The target was a type IV toxin-antitoxin system AbiEi family antitoxin domain-containing protein from Bacteroidales.

Target sequence: MNITEYIARNGGYISSAEAKKASLYDQLLYGTRTGRIVRVRRGVYALNNVLAKQMIDVEALVPGGVLCLYSAWSYHELTTQIPQAYHIAIERTRRVTLPVFPPIELSFMTQKSYELGVMEVEIDGFKVKVYDLEKSACDAIKYRNKIGLDVSSEIFKNYLSRKDRDITRLYEYASQLHVGKKIDELIKYML

Starting binder sequence: NKMVKYYKRLVEVYTSIMKVLGKAYARDKGTEEGDLNLRQLNKSKRKYKKALAKYKEEKKKAGLN

A model of the two together, with the target as the first chain:
């Protein structure tokens, strides 16, 4: 049994002492050096699902969670950046207890924003919710001050280069998300 | 009246789309980009007509001219 299978079958974590007892310590060191394993605290390690580009069971960890922002932009190939956490949206009044690992970044959205443009896909055997292409493009503009104007502009430019873009849907979503004026300005300049 | 305001906003949205796509289509006519923009322009025209008809209908129900 390799260390990846061992960690997955034994609660998602392994200590240095456990790895030594299981004769997996060399694999632990190698996995940590390559980034496949991360130290979450002194002497305790977990799989780095984020760097392995492995999907997680979003619904189990965050019931009703929807992949958003960097996770959605990555899914749609609107950015080459690998997100350092799973970005998951929930309705703003919800409270969710998160595990120590994997790293999850919650986005608290109004009900209208949270429910807009949700699609369901299968990734790595998990059924996950993710915002569609147009909602994800609108969010790049809506959250432009949080992510930076250069990042926002790059993502939106990449959206507009898509053959499967739907400008009508983009404007409809932008109106509902209260970014219609900004989106219209950008489209007039960039399209 | 909320329904009147709603359909007025939709008419404004589709008007903006038709302006942008009309310009882009005229610029790129005869290319794959032009064809994409024309298909989306025609979609927006159909939605505009429906929204305008609903707007007029809701204004009449509300006693507005």
């Amino acid at each position: 049994m390799n260390i990846t299978e061992y960690i997955a079958r034994n609660g998602g974590y392994i200590s240095s002492a456990e790895a030594k007892k299981a004769s997996l310590y060399d694999q632990l060191l190698y996995g940590t050096r390559t980034g496949r394993i991360v130290r979450v605290r002194r002497g305790v390690y977990a799989l780095n699902n984020v760097l392995a580009k492995q999907m997680i069971d979003v619904e189990a960890l965050v019931p009703g969670g929807v992949l958003c922002l960097y996770s959605a932009w990555s899914y749609h190939e609107l950015t080459t950046q690998i997100p350092q956490a799973y970005h998951i949206a929930i309705e703003r009044t919800r409270r969710v207890t998160l595990p120590v690992f994997p790293p999850i970044e919650l986005s608290f959205m109004t009900q209208k924003s949270y429910e807009l443009g949700v699609m369901e896909v299968e990734i790595d055997g998990f059924k996950v919710k993710v915002y569609d292409l147009e909602k994800s493009a609108c969010d790049a503009i809506k959250y432009r001050n949080k992510i930076g104007l250069d990042v926002s502009s790059e993502i939106f430019k990449n959206y507009l280069s898509r053959k499967d873009r739907d400008i009508t849907r983009l404007y409809e979503y932008a109106s509902q998300l209260h970014v219609g004026k900004k989106i219209d300005e950008l489209i007039k300049y960039m399209l | 009246n909320k329904m009147v305001k709603y359909y007025k906003r939709l008419v404004e949205v589709y008007t903006s789309i038709m302006k942008v796509l009309g310009k882009a289509y005229a610029r790129d006519k005869g290319t794959e980009e032009g064809d994409l923009n024309l298909r989306q322009l025609n979609k927006s025209k159909r939605k505009y007509k429906k929204a305008l008809a609903k707007y007029k209908e809701e204004k009449k129900k509300a006693g507005l001219n």

All structures and binding outcomes described here were predicted computationally, not measured.

## Variant 1

Editing binder Val20 to Tyr and Glu33 to Leu gave a large predicted loss against the starting sequence, which remained the working design. Val20 had rested against target Ile187 and Lys188, and Glu33 had formed a salt bridge with target Arg165. The variant could not be placed reliably, so crowding by the ring and loss of the charge pair were only possible explanations.

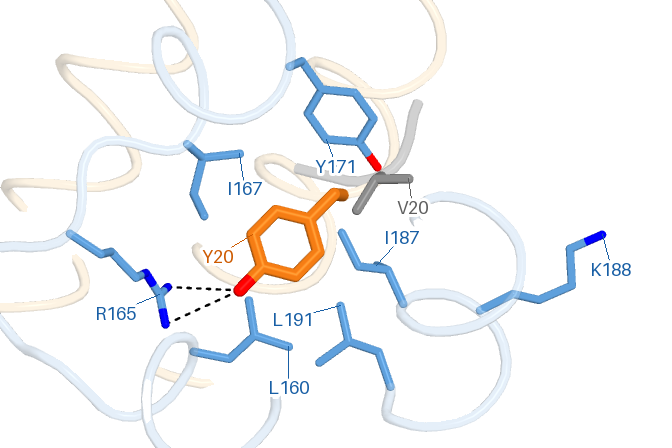
Val20 to Tyr, with the old side chain in gray, the new one in orange and target residues, including Ile187 and Lys188, in blue. Here and below, any dashes link polar atoms that lie close in one sampled model; the text counts only contacts that most of the models share.

## Variant 2

With Ser16 to Lys and Lys47 to Asn, predicted affinity fell sharply. Ser16 had only grazed target Tyr171 and Asp184, whereas Lys47 had lain against target Thr168 and paired with Glu172. A neutral asparagine cannot keep that salt bridge, although neither edit was tested alone and no dependable complex emerged.

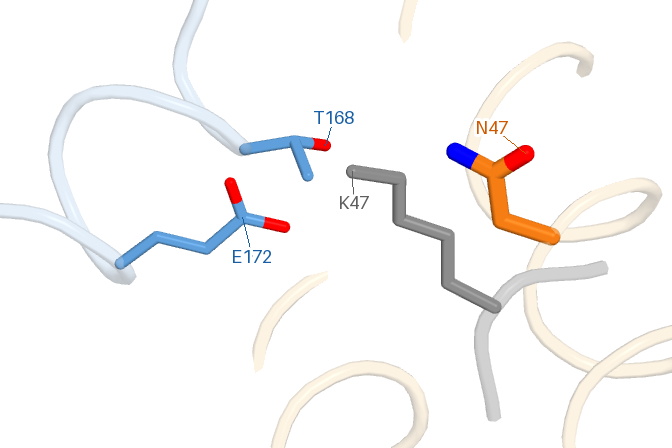
Lys47 to Asn, beside target Thr168 and Glu172.

## Variant 3

Tyr14 to Phe with Gln40 to Ile made a much poorer predicted binder. Tyr14 had hydrogen-bonded to target Glu172, and Gln40 to the backbone of target Arg165 and Ile167. Both replacements lack the necessary polar groups, a plausible cause, though the variant's placement was uncertain.

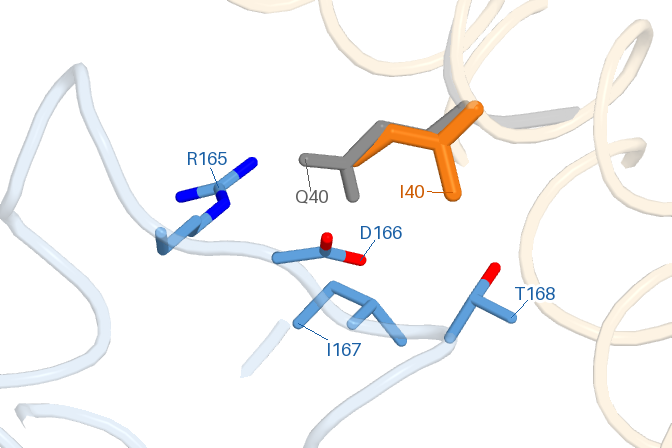
Gln40 to Ile, laid onto the earlier design's pose, with target Arg165, Asp166, Ile167 and Thr168.

## Variant 4

The single edit Tyr14 to Val caused a large predicted loss. Besides its hydrogen bond, the tyrosine had packed against target Thr168 and Glu172. No convincing pose was found, but valine was probably too short to replace that packing, and it has no hydroxyl.

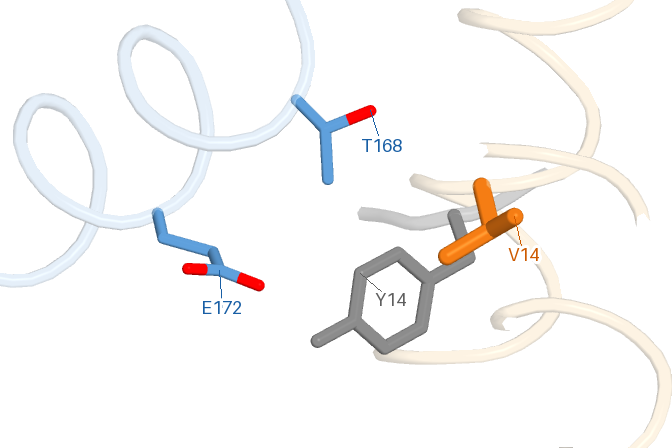
Tyr14 to Val, near target Thr168 and Glu172.

## Variant 5

Arg9 to Ala and Glu33 to Gln together lowered predicted affinity steeply. Position 9 lost its hydrogen bond to target Ser175, and the salt bridge from position 33 to target Arg165 dwindled to a faint contact. New packing between binder Leu36 and target Lys163 apparently did not compensate.

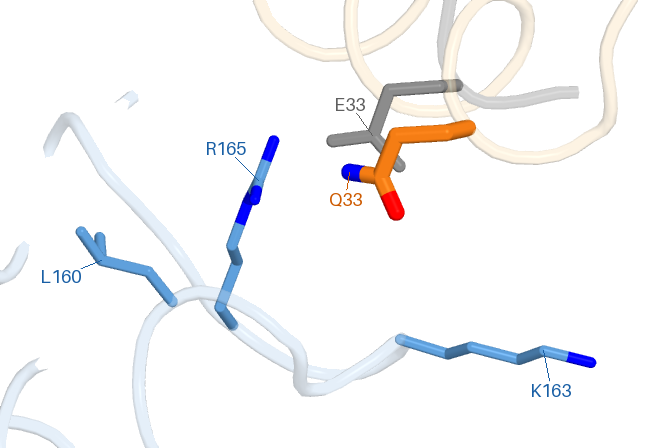
Glu33 to Gln, with target Leu160, Lys163 and Arg165.

## Variant 6

Combining Leu36 to Ile with Lys47 to Arg produced a far poorer predicted binder. Leu36 had leaned on target Arg165, and Lys47 had engaged target Thr168 and Glu172. Both edits preserved chemical class, suggesting that shape mattered at one or both sites, but there was no trustworthy pose to check.

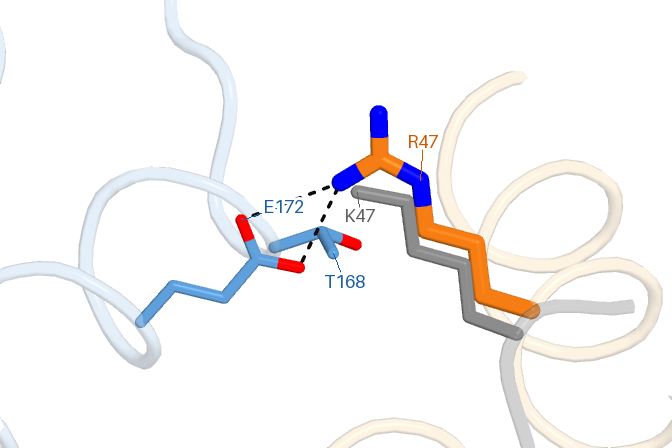
Lys47 to Arg, next to target Thr168 and Glu172.

## Variant 7

Changing Gln40 to Arg brought a large predicted loss. Glutamine had bonded to the target backbone at Arg165 and Ile167. A longer, positive side chain may have fitted badly or been repelled by that target arginine; the new arrangement was unresolved.

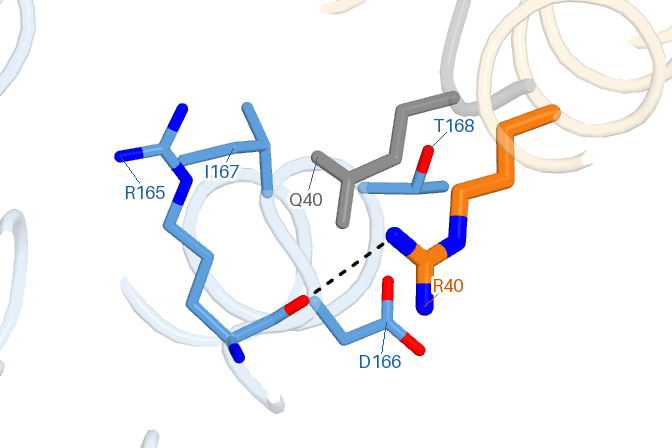
Gln40 to Arg, with target Arg165, Asp166 and Ile167.

## Variant 8

After Leu36 to Asn, predicted affinity fell substantially. Leucine had packed against target Arg165, whereas asparagine merely brushed target Arg162, Lys163 and Arg165. Binder Ala24 also lost its packing with target Leu191. The aliphatic stretch of an arginine offers a nonpolar surface, which leucine presumably covered better than a small amide.

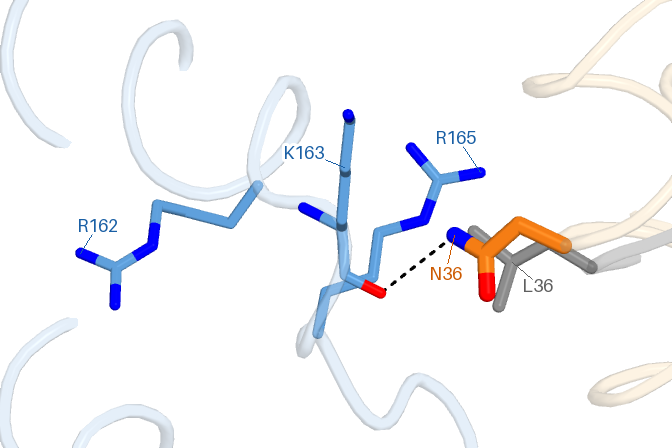
Leu36 to Asn, near target Arg162, Lys163 and Arg165.

## Variant 9

Val20 to Arg with Ser44 to Ala gave a predicted gain, and both edits entered the working design. Arg20 kept the packing against target Ile187 and Lys188 and added a salt bridge to Asp184. Ala44, like serine, scarcely reached target Thr168, while binder Gln40 gained packing against target Arg165. The new charge pair was the likeliest contributor, but its effect was not isolated.

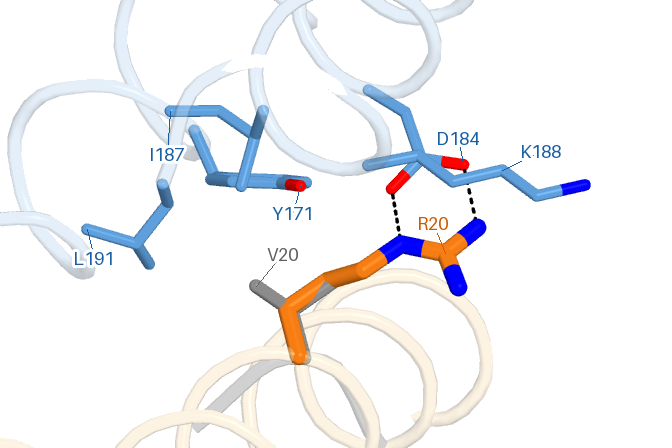
Val20 to Arg, with target Asp184, Ile187 and Lys188.

## Variant 10

Ile17 to Tyr and Arg27 to Lys led to a large predicted loss against the updated working design. Ile17 had sat against target Thr168 and Tyr171, and Arg27 had hydrogen-bonded to the backbone of target Leu191. Tyrosine may have been too bulky, or lysine too short, but the modelled complex was too uncertain to tell.

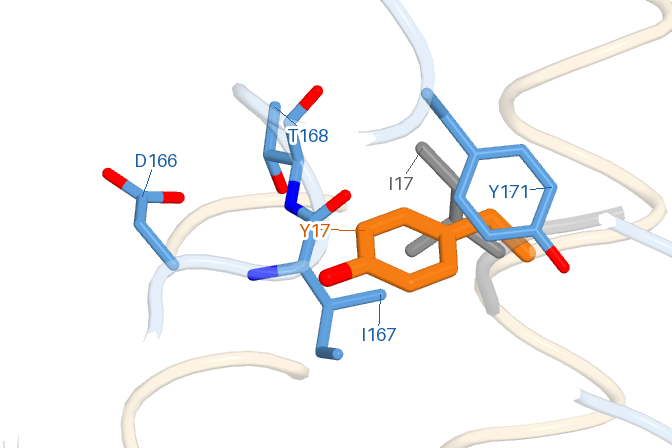
Ile17 to Tyr, superimposed on the earlier design's pose, beside target Thr168 and Tyr171.

## Variant 11

The variant carrying Arg27 to Gln and Asn37 to Gly was a much poorer predicted binder, with no well-defined placement. The original side chains had hydrogen-bonded to the target's Leu191 backbone and Arg165, respectively. Those bonds were probably disrupted, and glycine may also have loosened the binder's second helix.

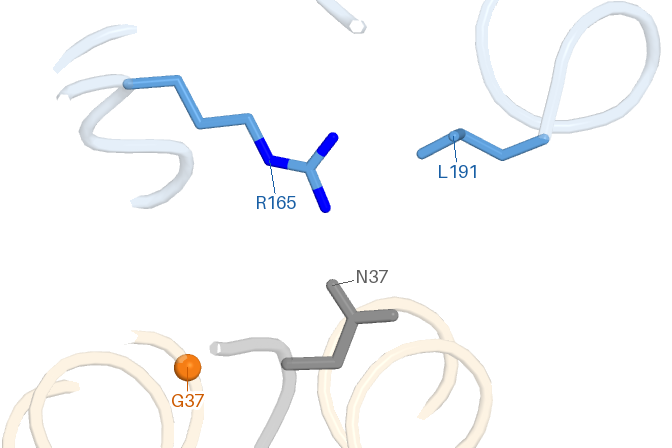
Asn37 to Gly, with target Arg165 and Leu191.

## Variant 12

With Gln40 to Glu, predicted affinity rose, and the edit was carried forward. Glutamate retained the packing against target Arg165 and Ile167, hydrogen-bonded to the backbone of Ile167 instead of Arg165, and formed a salt bridge with Arg165. Adding negative charge at nearly constant size seemed to suit this site, consistent with the loss seen for arginine.

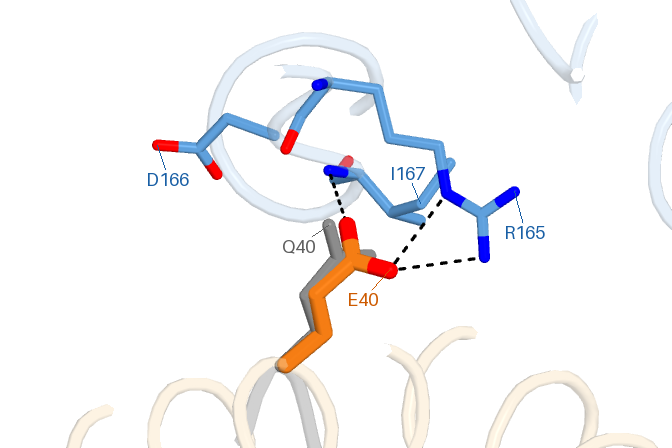
Gln40 to Glu, alongside target Arg165, Asp166 and Ile167.

## Variant 13

Val13 to Ile with Ile17 to Val yielded a better predicted binder, which became the working design. Ile13 kept the contact with target Tyr171 and extended to Ser175, while Val17 still met target Thr168 and Tyr171. Binder Glu40 lost its packing against target Arg165 and came near the like-charged Asp166. Redistributing bulk across one helical turn may have improved the fit enough to outweigh this, though neither edit could be credited alone.

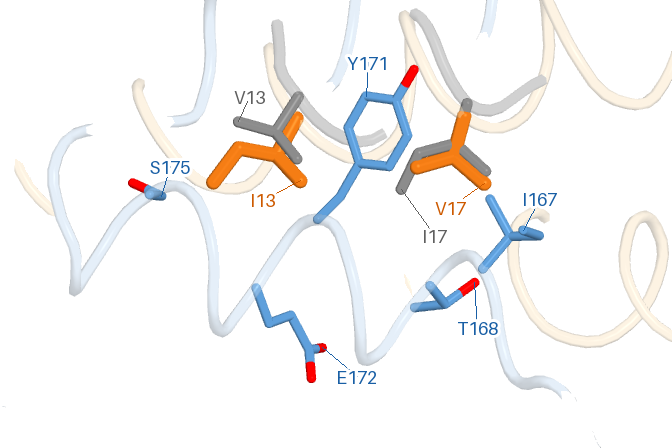
Val13 to Ile and Ile17 to Val, with target Thr168, Tyr171 and Ser175.

## Variant 14

Met3 to Lys and Lys45 to Phe resulted in a large predicted loss. Neither original residue had touched the target consistently, and the variant could not be positioned with confidence. The contacts did not explain this result.

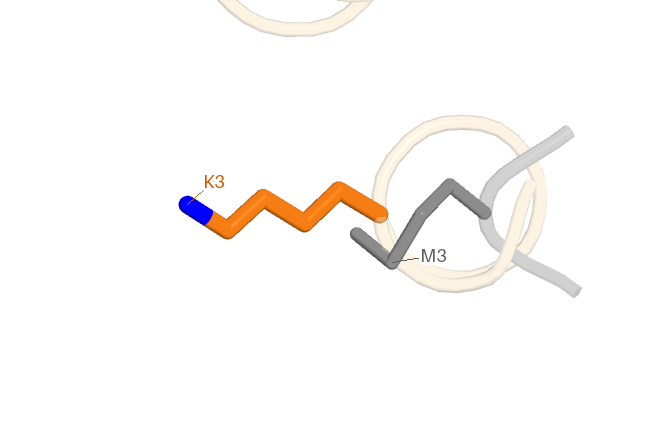
Met3 to Lys, with no target residue close enough to be drawn.

## Variant 15

Following Tyr14 to Asn and Glu40 to Gln, predicted affinity fell far below that of the working design. Asn14 only skimmed target Thr168 and lost the packing and hydrogen bond with Glu172. Gln40 packed against target Arg165 and bonded to its backbone, but gave up the salt bridge and the Ile167 contacts. Variants 4 and 12 suggested that both edits contributed.

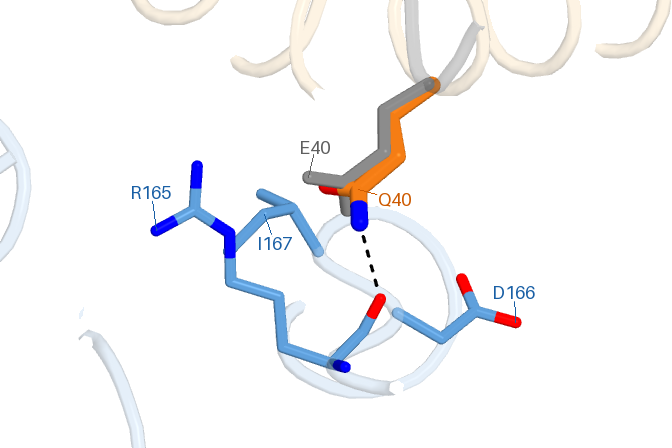
Glu40 to Gln, near target Arg165, Asp166 and Ile167.

## Final design and target preferences

Variant 13 was the best overall and a far better predicted binder than the start. It carried Val13 to Ile, Ile17 to Val, Val20 to Arg, Gln40 to Glu and Ser44 to Ala.

Final binder sequence: NKMVKYYKRLVEIYTSVMKRLGKAYARDKGTEEGDLNLRELNKAKRKYKKALAKYKEEKKKAGLN

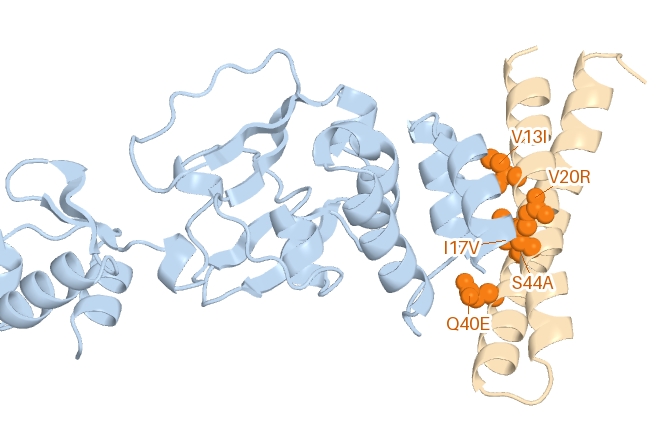
The final complex, with the target in pale blue, the binder in pale orange and side chains that differ from the start as orange spheres.

On the binder's first helix, the predictions favored branched aliphatic residues at positions 13 and 17 against target Tyr171, and tyrosine at 14 to pack and hydrogen-bond at target Glu172. They also favored arginine at 20, combining packing with a salt bridge to target Asp184. Binder Leu21 covered target Ile167, while binder Ala24 and Arg27 met target Leu191.

On the second helix, the favored arrangement surrounded target Arg165 with nonpolar Leu36, hydrogen-bonding Asn37 and acidic Glu40. Binder Lys43 and Lys47 supplied positive charge opposite target Asp166 and Glu172.

Single edits argued most clearly against valine at 14, asparagine at 36 and arginine at 40. Paired edits argued more tentatively against aromatic rings at 17 or 20 and against replacing binder Arg27, Glu33, Asn37 or Lys47. Even conservative edits, and edits away from the interface, accompanied large predicted losses.